Substitutions in a minibinder against a bacterial DUF6916 domain-containing protein

Target sequence: MLDTVKRKDFAKHLKETFHVQADLPEPLAFKLIEVNKLGSKKKKGEKGRRPFSVIFRGPADRILPQRIYQVSHKKMGTFDLFLVPVGQDAHGIQYEALFT

Starting sequence of the 84-residue binder: GLSKEEVKELYKELSEILLKIGKENGIKKFQLPEPEDYGGDEQFNDKNLKKSLEHYEVKAEKYGIDDEELKEFIKRARKIIEEN

Computed backbone of the complex, before any changes:
């Protein structure tokens, strides 16, 4: 699934909640807040999917370590994502997942 | 595979390299907090280290960063993982 998922598959779920299992009794609610194109102009001859990234916002009271997490969404199902904390503000912690 | 302690040492080296690059280039999101800032040791395994190497390799490309220390570290760390 993740090998073939496209940027547009995530983009239609902007601002929707994804659930991240972080070894807690309840999964954490992450909000999909950005879907970004990467490297689209410089990769002549490269096969497969155009690289993209997504940004989630998670709870402000905890910074999750960068690692692979099980993530679920009511329409997209359950999958594993490597999430990297990349920012923090009063509204929460931002995490990035890369799709290459 | 690598021991947790070996992975932690590699993460420490990576973190120092990334901090230097982020400061030199004014890129706040191109750095990793110190390992202690993440709380807990669940991240210290081969699988997550491989993903971290890929992540920062792609980000260096995205920002047009051509840093020899980072490239040499990624190459070395990948070899260490493969050989263990």
């Amino acid at each position: 699934m993740l090998d073939t998922v496209k940027r547009k598959d995530f983009a239609k779920h902007l601002k929707e909640t994804f659930h991240v299992q972080a070894d807690l009794p309840e999964p954490l609610a992450f909000k999909l807040i950005e879907v970004n194109k990467l490297g689209s102009k410089k990769k002549k001859g490269e096969k497969g999917r155009r690289p993209f990234s997504v940004i989630f916002r998670g709870p402000a009271d905890r910074i999750l370590p960068q690692r692979i997490y099980q993530v679920s969404h009511k329409k997209m199902g359950t999958f594993d994502l490597f999430l990297v904390p990349v920012g923090q503000d009063a509204h929460g912690i931002q995490y990035e997942a890369l799709f290459t | 595979g690598l021991s947790k302690e070996e992975v932690k040492e590699l993460y420490k080296e990576l973190s120092e390299i990334l901090l230097k690059i982020g400061k030199e280039n004014g890129i706040k999101k191109f750095q990793l907090p110190e390992p202690e800032d993440y709380g807990g040791d669940e991240q210290f395994n081969d699988k997550n280290l491989k993903k971290s190497l890929e992540h920062y390799e792609v980000k260096a490309e995205k920002y047009g960063i051509d840093d020899e220390e980072l490239k040499e570290f990624i190459k070395r760390a990948r070899k260490i993982i493969e050989e263990n």

The target site is a set of strands carrying nonpolar Ile68, Phe82, Val84 and Leu98 along with charged Arg67 and Glu96, bordered by a loop that includes Pro65 and Gln66. The binder meets it mainly with helix 2 and the long loop before that helix. All structures and binding outcomes here are computed, and none has been tested by experiment.

Each variant is made from, and compared with, the parent sequence, meaning the best design so far. Substitutions are always in the binder and are kept only where stated.

Variant 1. Tryptophan in place of Ser52, in helix 2, reduces predicted binding. The serine hydrogen-bonds to target Gln66, whereas the variant cannot be placed on the target with confidence. The large indole ring probably lacks room here.

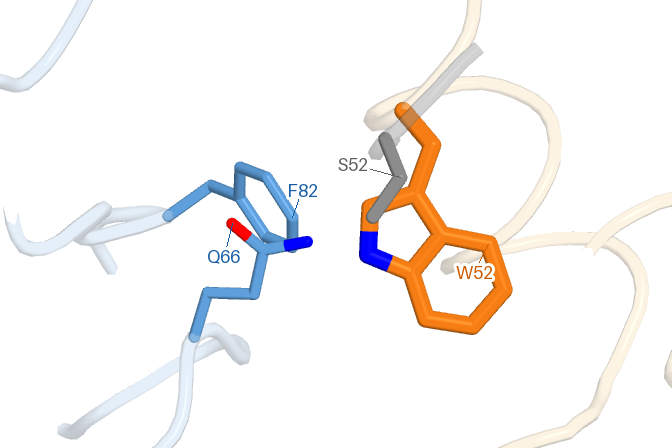
Tryptophan in place of Ser52 near target Gln66 and Phe82, with the old side chain gray, the new one orange and target residues blue. Throughout, dashed lines are the polar contacts of just the one model drawn; a bond that most other predictions lack is treated as absent in the text.

Variant 2. With alanine in place of Ser52, predicted affinity improves over the parent sequence. The hydrogen bond to target Gln66 gives way to contact with target Phe82. Binder His55 also reaches that ring, and binder Tyr56 now hydrogen-bonds to target Gln66. A small nonpolar group seems to suit the aromatic surface, and Ala52 is carried forward.

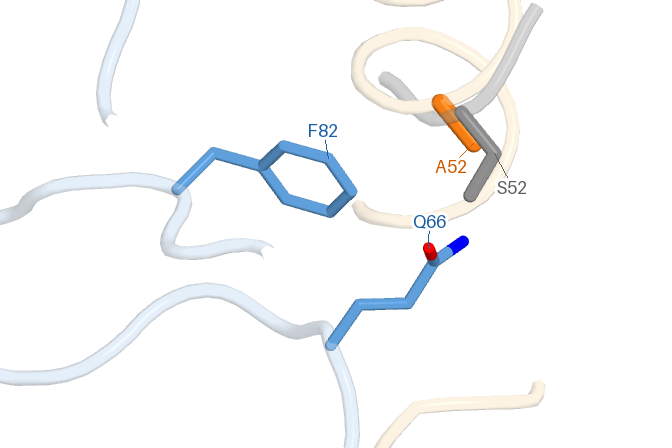
Alanine in place of Ser52, with target Gln66 and Phe82.

Variant 3. Introduced into helix 2, glutamate in place of Asn48 is a large setback for predicted binding. Both side chains touch target Arg67, but only asparagine also contacts target Ile68 and hydrogen-bonds to its backbone. The likely cost is that bond, since a carboxylate is longer here and cannot donate hydrogen as an amide does.

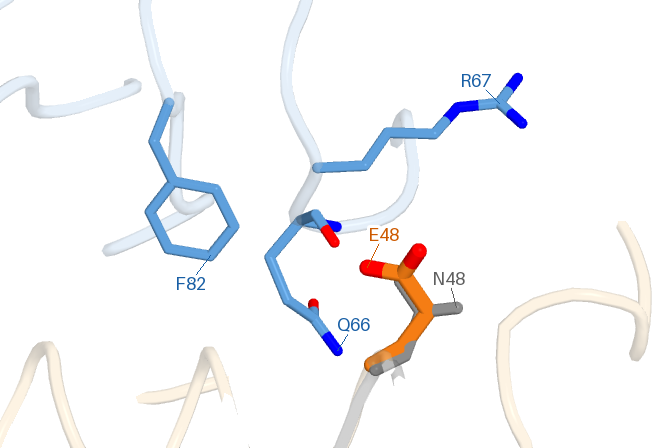
Glutamate in place of Asn48, with target Gln66, Arg67 and Phe82.

Variant 4. When arginine replaces Lys29 and lysine replaces Gln31, both in the loop, predicted binding improves. Arg29 keeps the old contact with target Val86, and its guanidinium adds a salt bridge to target Glu34 and a hydrogen bond to target Gln94. Lys31 hydrogen-bonds to target Gln66, where glutamine had no stable partner. The binder shifts, and its Leu32 forms a backbone hydrogen bond with target Pro85. The credit cannot be divided, and both substitutions enter the parent sequence.

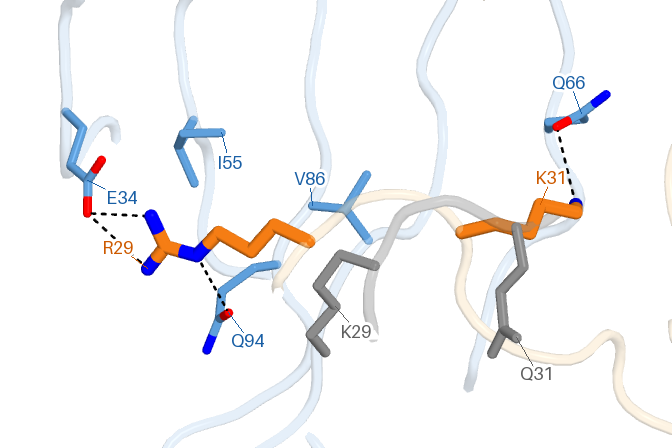
Arginine in place of Lys29 and lysine in place of Gln31, with target Glu34, Ile55, Gln66, Val86 and Gln94.

Variant 5. Leucine in place of Lys51, in helix 2, sharply reduces predicted binding. Both residues lie against target Ile68 and Phe82, so the local contacts do not explain the drop. Lysine's flexibility or charge may matter even beside nonpolar partners.

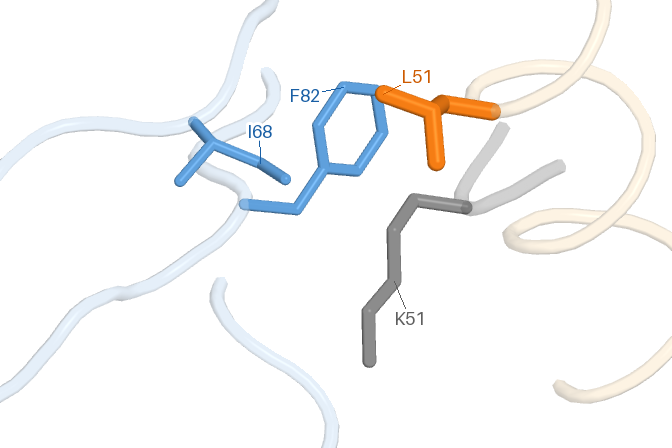
Leucine in place of Lys51, with target Ile68 and Phe82.

Variant 6. With leucine in place of Tyr11 in helix 1 and glutamate in place of His55 in helix 2, predicted affinity falls far below that of the parent sequence. No reliable pose emerges. Tyr11 only grazes the target, while His55 covers target Phe82, Val84, Glu96 and Leu98. An acid beside target Glu96 is a plausible cause, but the pair is not separated.

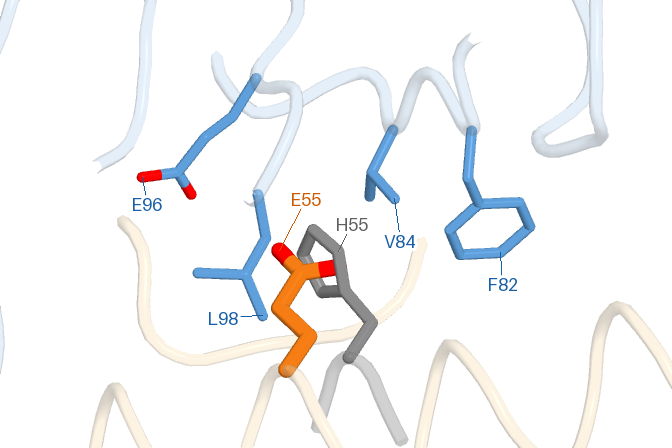
Glutamate in place of His55, with target Phe82, Val84, Glu96 and Leu98.

Variant 7. In helix 2, glutamate in place of Lys47 is a major setback for predicted binding. Lysine rests on target Ile68, while glutamate makes no lasting contact. The shorter chain may fall short, or the reversed charge may be unwelcome.

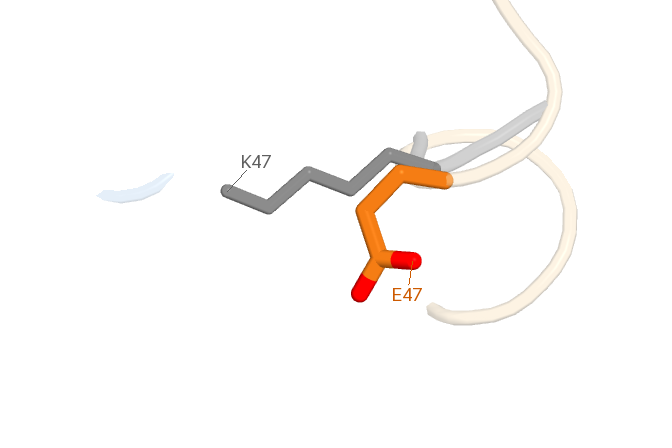
Glutamate in place of Lys47, with no target residue near enough to draw.

Variant 8. When tyrosine replaces His55, predicted binding holds. The new ring keeps target Val84, Glu96 and Leu98, gives up Phe82 and adds a hydrogen bond to Glu96. The binder shifts, and its Arg29 loses the salt bridge to target Glu34. Gains and losses appear to cancel, and histidine stays.

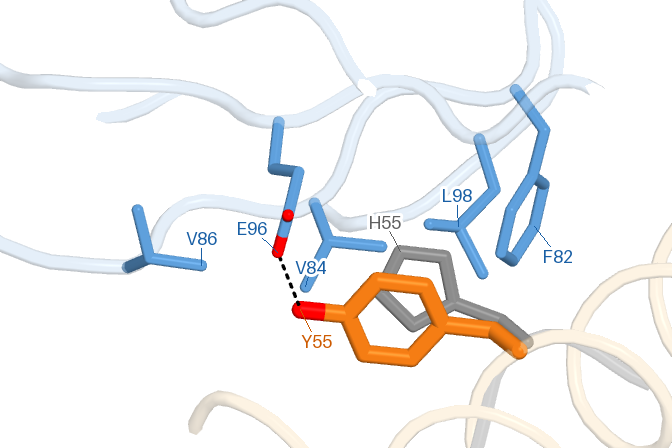
Tyrosine in place of His55, with target Phe82, Val84, Val86, Glu96 and Leu98.

Variant 9. Leucine in place of Lys62, in helix 2, greatly reduces predicted binding. It keeps contact with target Leu38 and adds Pro51, but the pose moves and binder Lys31 and Leu32 lose their hydrogen bonds to the target. Extra nonpolar contact apparently does not replace a long, charged side chain.

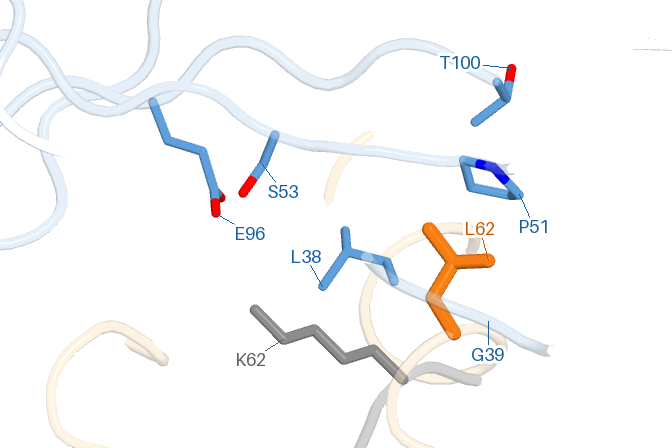
Leucine in place of Lys62, with target Leu38, Gly39 and Pro51.

Variant 10. With glutamate in place of Lys51, predicted affinity declines steeply. Lysine lies across target Ile68 and Phe82, whereas the variant has no dependable pose. Together with the leucine result, this suggests that the position needs lysine's reach, its positive charge or both.

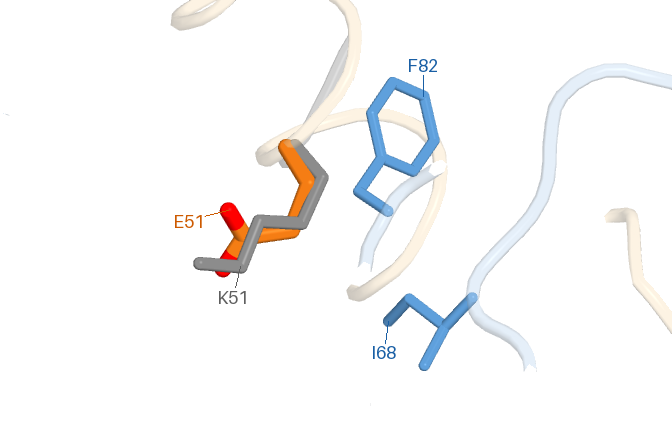
Glutamate in place of Lys51, with target Ile68 and Phe82.

Variant 11. Introduced into the loop, histidine in place of Gln43 is a severe setback for predicted binding. Glutamine sits against target Pro65 and Arg67, and with histidine the complex becomes uncertain. A rigid ring may fit this edge less well than a flexible amide.

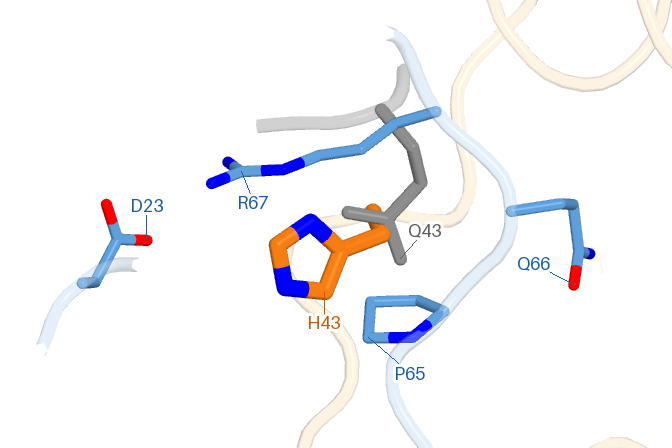
Histidine in place of Gln43, with target Asp23, Pro65, Gln66 and Arg67.

Variant 12. When lysine replaces Glu34 in the binder's loop and glutamine replaces Glu54 in helix 2, predicted binding worsens greatly. Binder Glu34 only brushes target Gln66, while Glu54 hydrogen-bonds to target Thr100. Neither replacement keeps a steady contact, and the pose shifts. The lost bond may contribute, but neither substitution is tested alone.

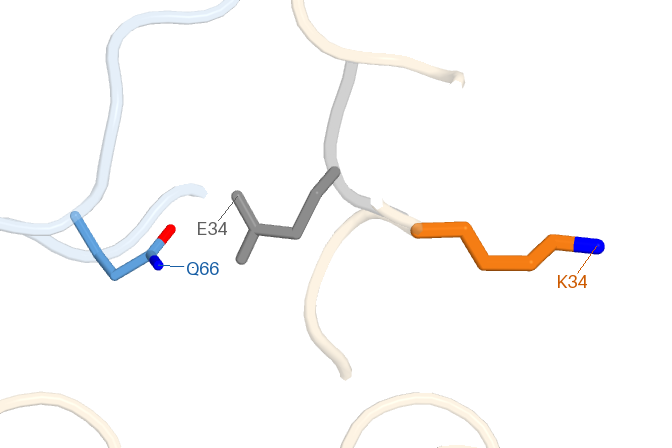
Lysine in place of binder Glu34, with target Gln66.

Variant 13. Asparagine in place of Gln43 in the loop, with tyrosine in place of Val58 in helix 2, reduces predicted binding. The shorter amide hydrogen-bonds to target Arg67 but leaves Pro65. Tyrosine keeps valine's contacts with target Leu98 and Thr100 and adds Leu38 and Pro51. The wider coverage brings no net benefit, and either substitution could be responsible.

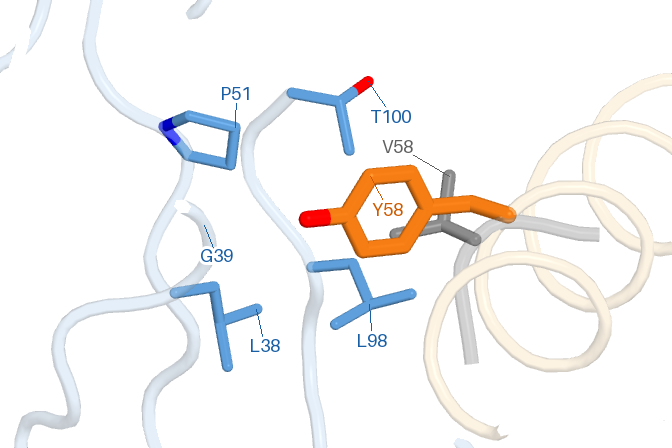
Tyrosine in place of Val58, with target Leu38, Gly39, Pro51, Leu98 and Thr100.

Variant 14. With alanine in place of Lys31, predicted affinity declines from the parent sequence. Alanine cannot hydrogen-bond to target Gln66 and only skims target Val86, and binder Leu32 loses its backbone bond to target Pro85. Lysine therefore seems to contribute, although this does not show that it outperforms the original glutamine.

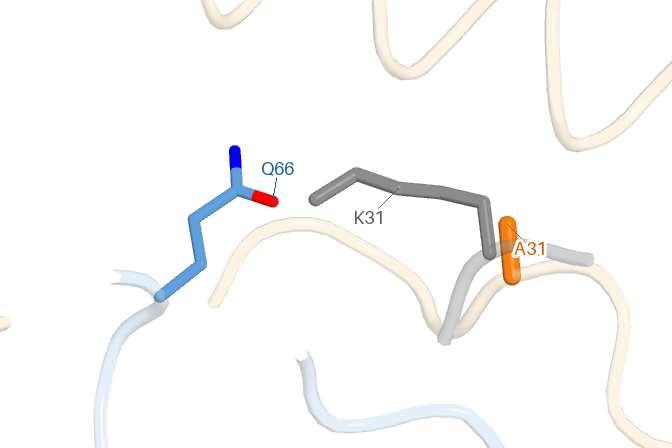
Alanine in place of Lys31, with target Gln66.

Variant 15. In helix 2, valine in place of His55 is a large setback for predicted binding. No trustworthy pose remains. Since tyrosine is tolerated, the position probably needs a ring with a polar group, able to span target Val84 and Leu98 beside Glu96. Valine is short and also a poorer helix former.

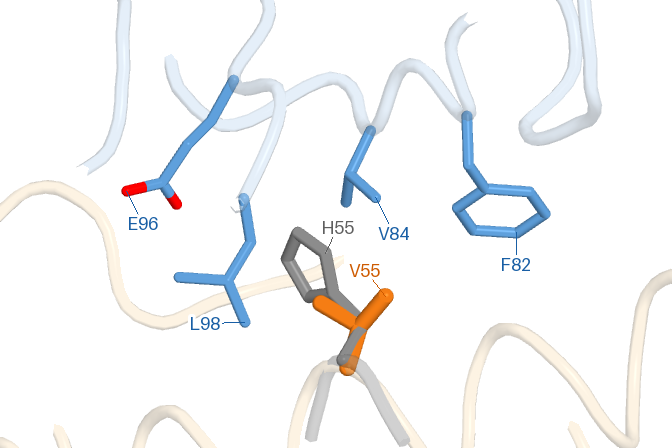
Valine in place of His55, with target Phe82, Val84, Glu96 and Leu98.

Variant 16. When tyrosine replaces Glu34 in the binder's loop and isoleucine replaces Tyr56 in helix 2, predicted binding worsens sharply. Both original residues lightly touch target Gln66, and Tyr56 also grazes target Val84. Neither replacement holds a contact, and the binder shifts. Such faint contacts hardly explain the size of the loss.

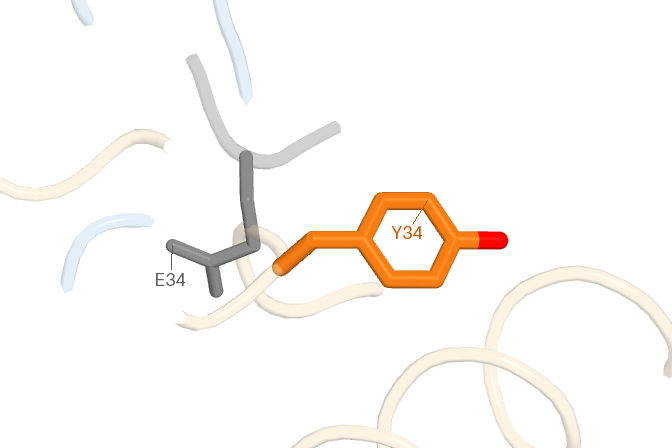
Tyrosine in place of binder Glu34, with no target residue near enough to draw.

Variant 17. Tyrosine in place of Lys59, in helix 2, strongly reduces predicted binding. The salt bridge to target Glu96 becomes a hydrogen bond, and binder Arg29 also loses its salt bridge to target Glu34. A neutral hydroxyl seems a poor substitute for a positive charge opposite this acid.

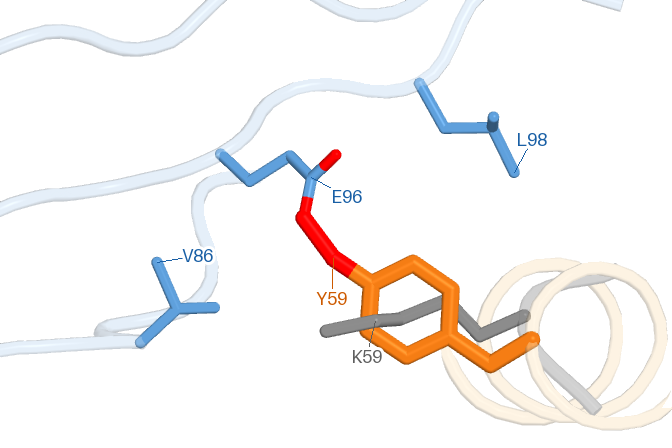
Tyrosine in place of Lys59, with target Val86, Glu96 and Leu98.

Variant 18. With valine in place of Tyr38, in the loop, predicted affinity improves over the parent sequence. Valine keeps target Pro65 and exchanges Leu64 for Ile63, perhaps fitting this nonpolar stretch more compactly. Binder Arg29 gains target Ile55, and binder Lys31 moves from target Gln66 to Val86. Binder Lys31 and Leu32 lose their hydrogen bonds, so those losses alone are doubtful explanations for earlier declines. Val38 is carried forward.

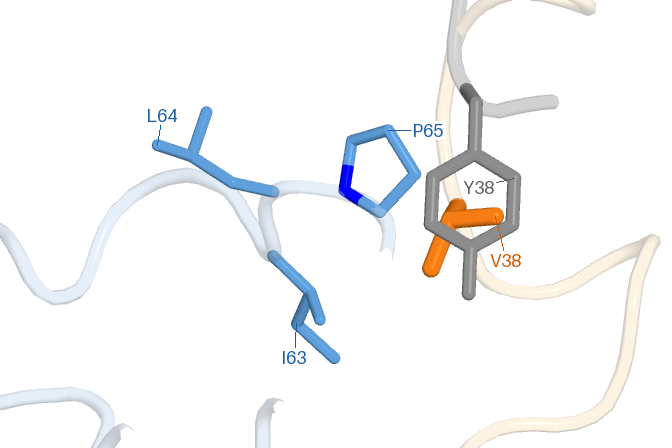
Valine in place of Tyr38, with target Ile63, Leu64 and Pro65.

Variant 19. Introduced into helix 2, histidine in place of Lys62 is a setback for predicted binding. Lysine now spans target Leu38, Gly39 and Pro51. Histidine keeps Leu38 and hydrogen-bonds to the backbone of Gly39, but misses Pro51. As with leucine, lost length or charge may be the cause.

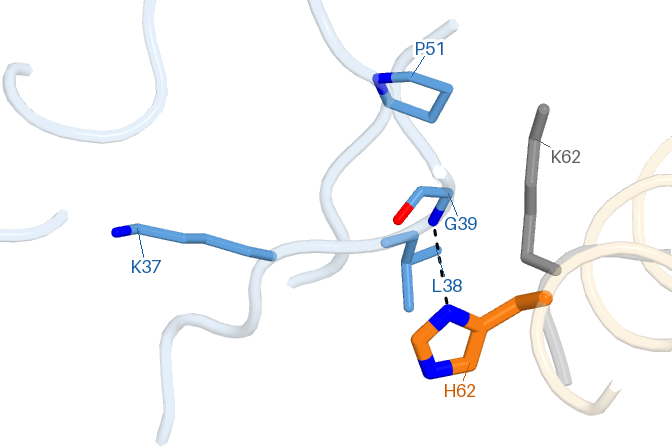
Histidine in place of Lys62, with target Lys37, Leu38, Gly39 and Pro51.

The best design is variant 18, which carries Arg29, Lys31, Val38 and Ala52. Its modelled interface is confident, and its predicted binding is far better than that of the starting design.

Final sequence: GLSKEEVKELYKELSEILLKIGKENGIKRFKLPEPEDVGGDEQFNDKNLKKALEHYEVKAEKYGIDDEELKEFIKRARKIIEEN

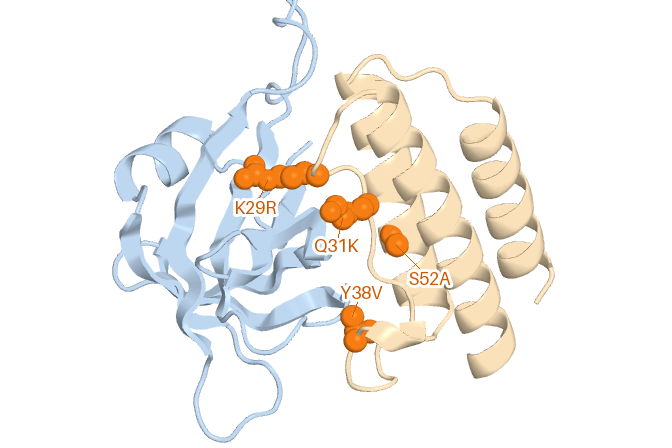
The final complex, with the target pale blue, the binder pale orange and side chains that differ from the start as orange spheres.

Along binder helix 2, the predictions favor an amide at 48 that bonds to the target backbone around Gln66 to Ile68, lysine at 51 across target Ile68 and Phe82, and a small residue at 52. They favor histidine or tyrosine at 55 over target Val84 and Leu98, lysine at 59 paired with target Glu96, and lysine at 62 beside target Leu38.

In the binder's loop, they favor arginine at 29, reaching target Glu34 and Gln94, together with lysine at 31. Compact valine at 38 suits target Ile63 and Pro65, and glutamine is the best residue tried at 43.

The predictions argue against acids at binder positions 47, 48 and 51, tryptophan at 52, valine at 55, and trading the lysines at 51, 59 and 62 for leucine or rings, even where the target surface looks nonpolar.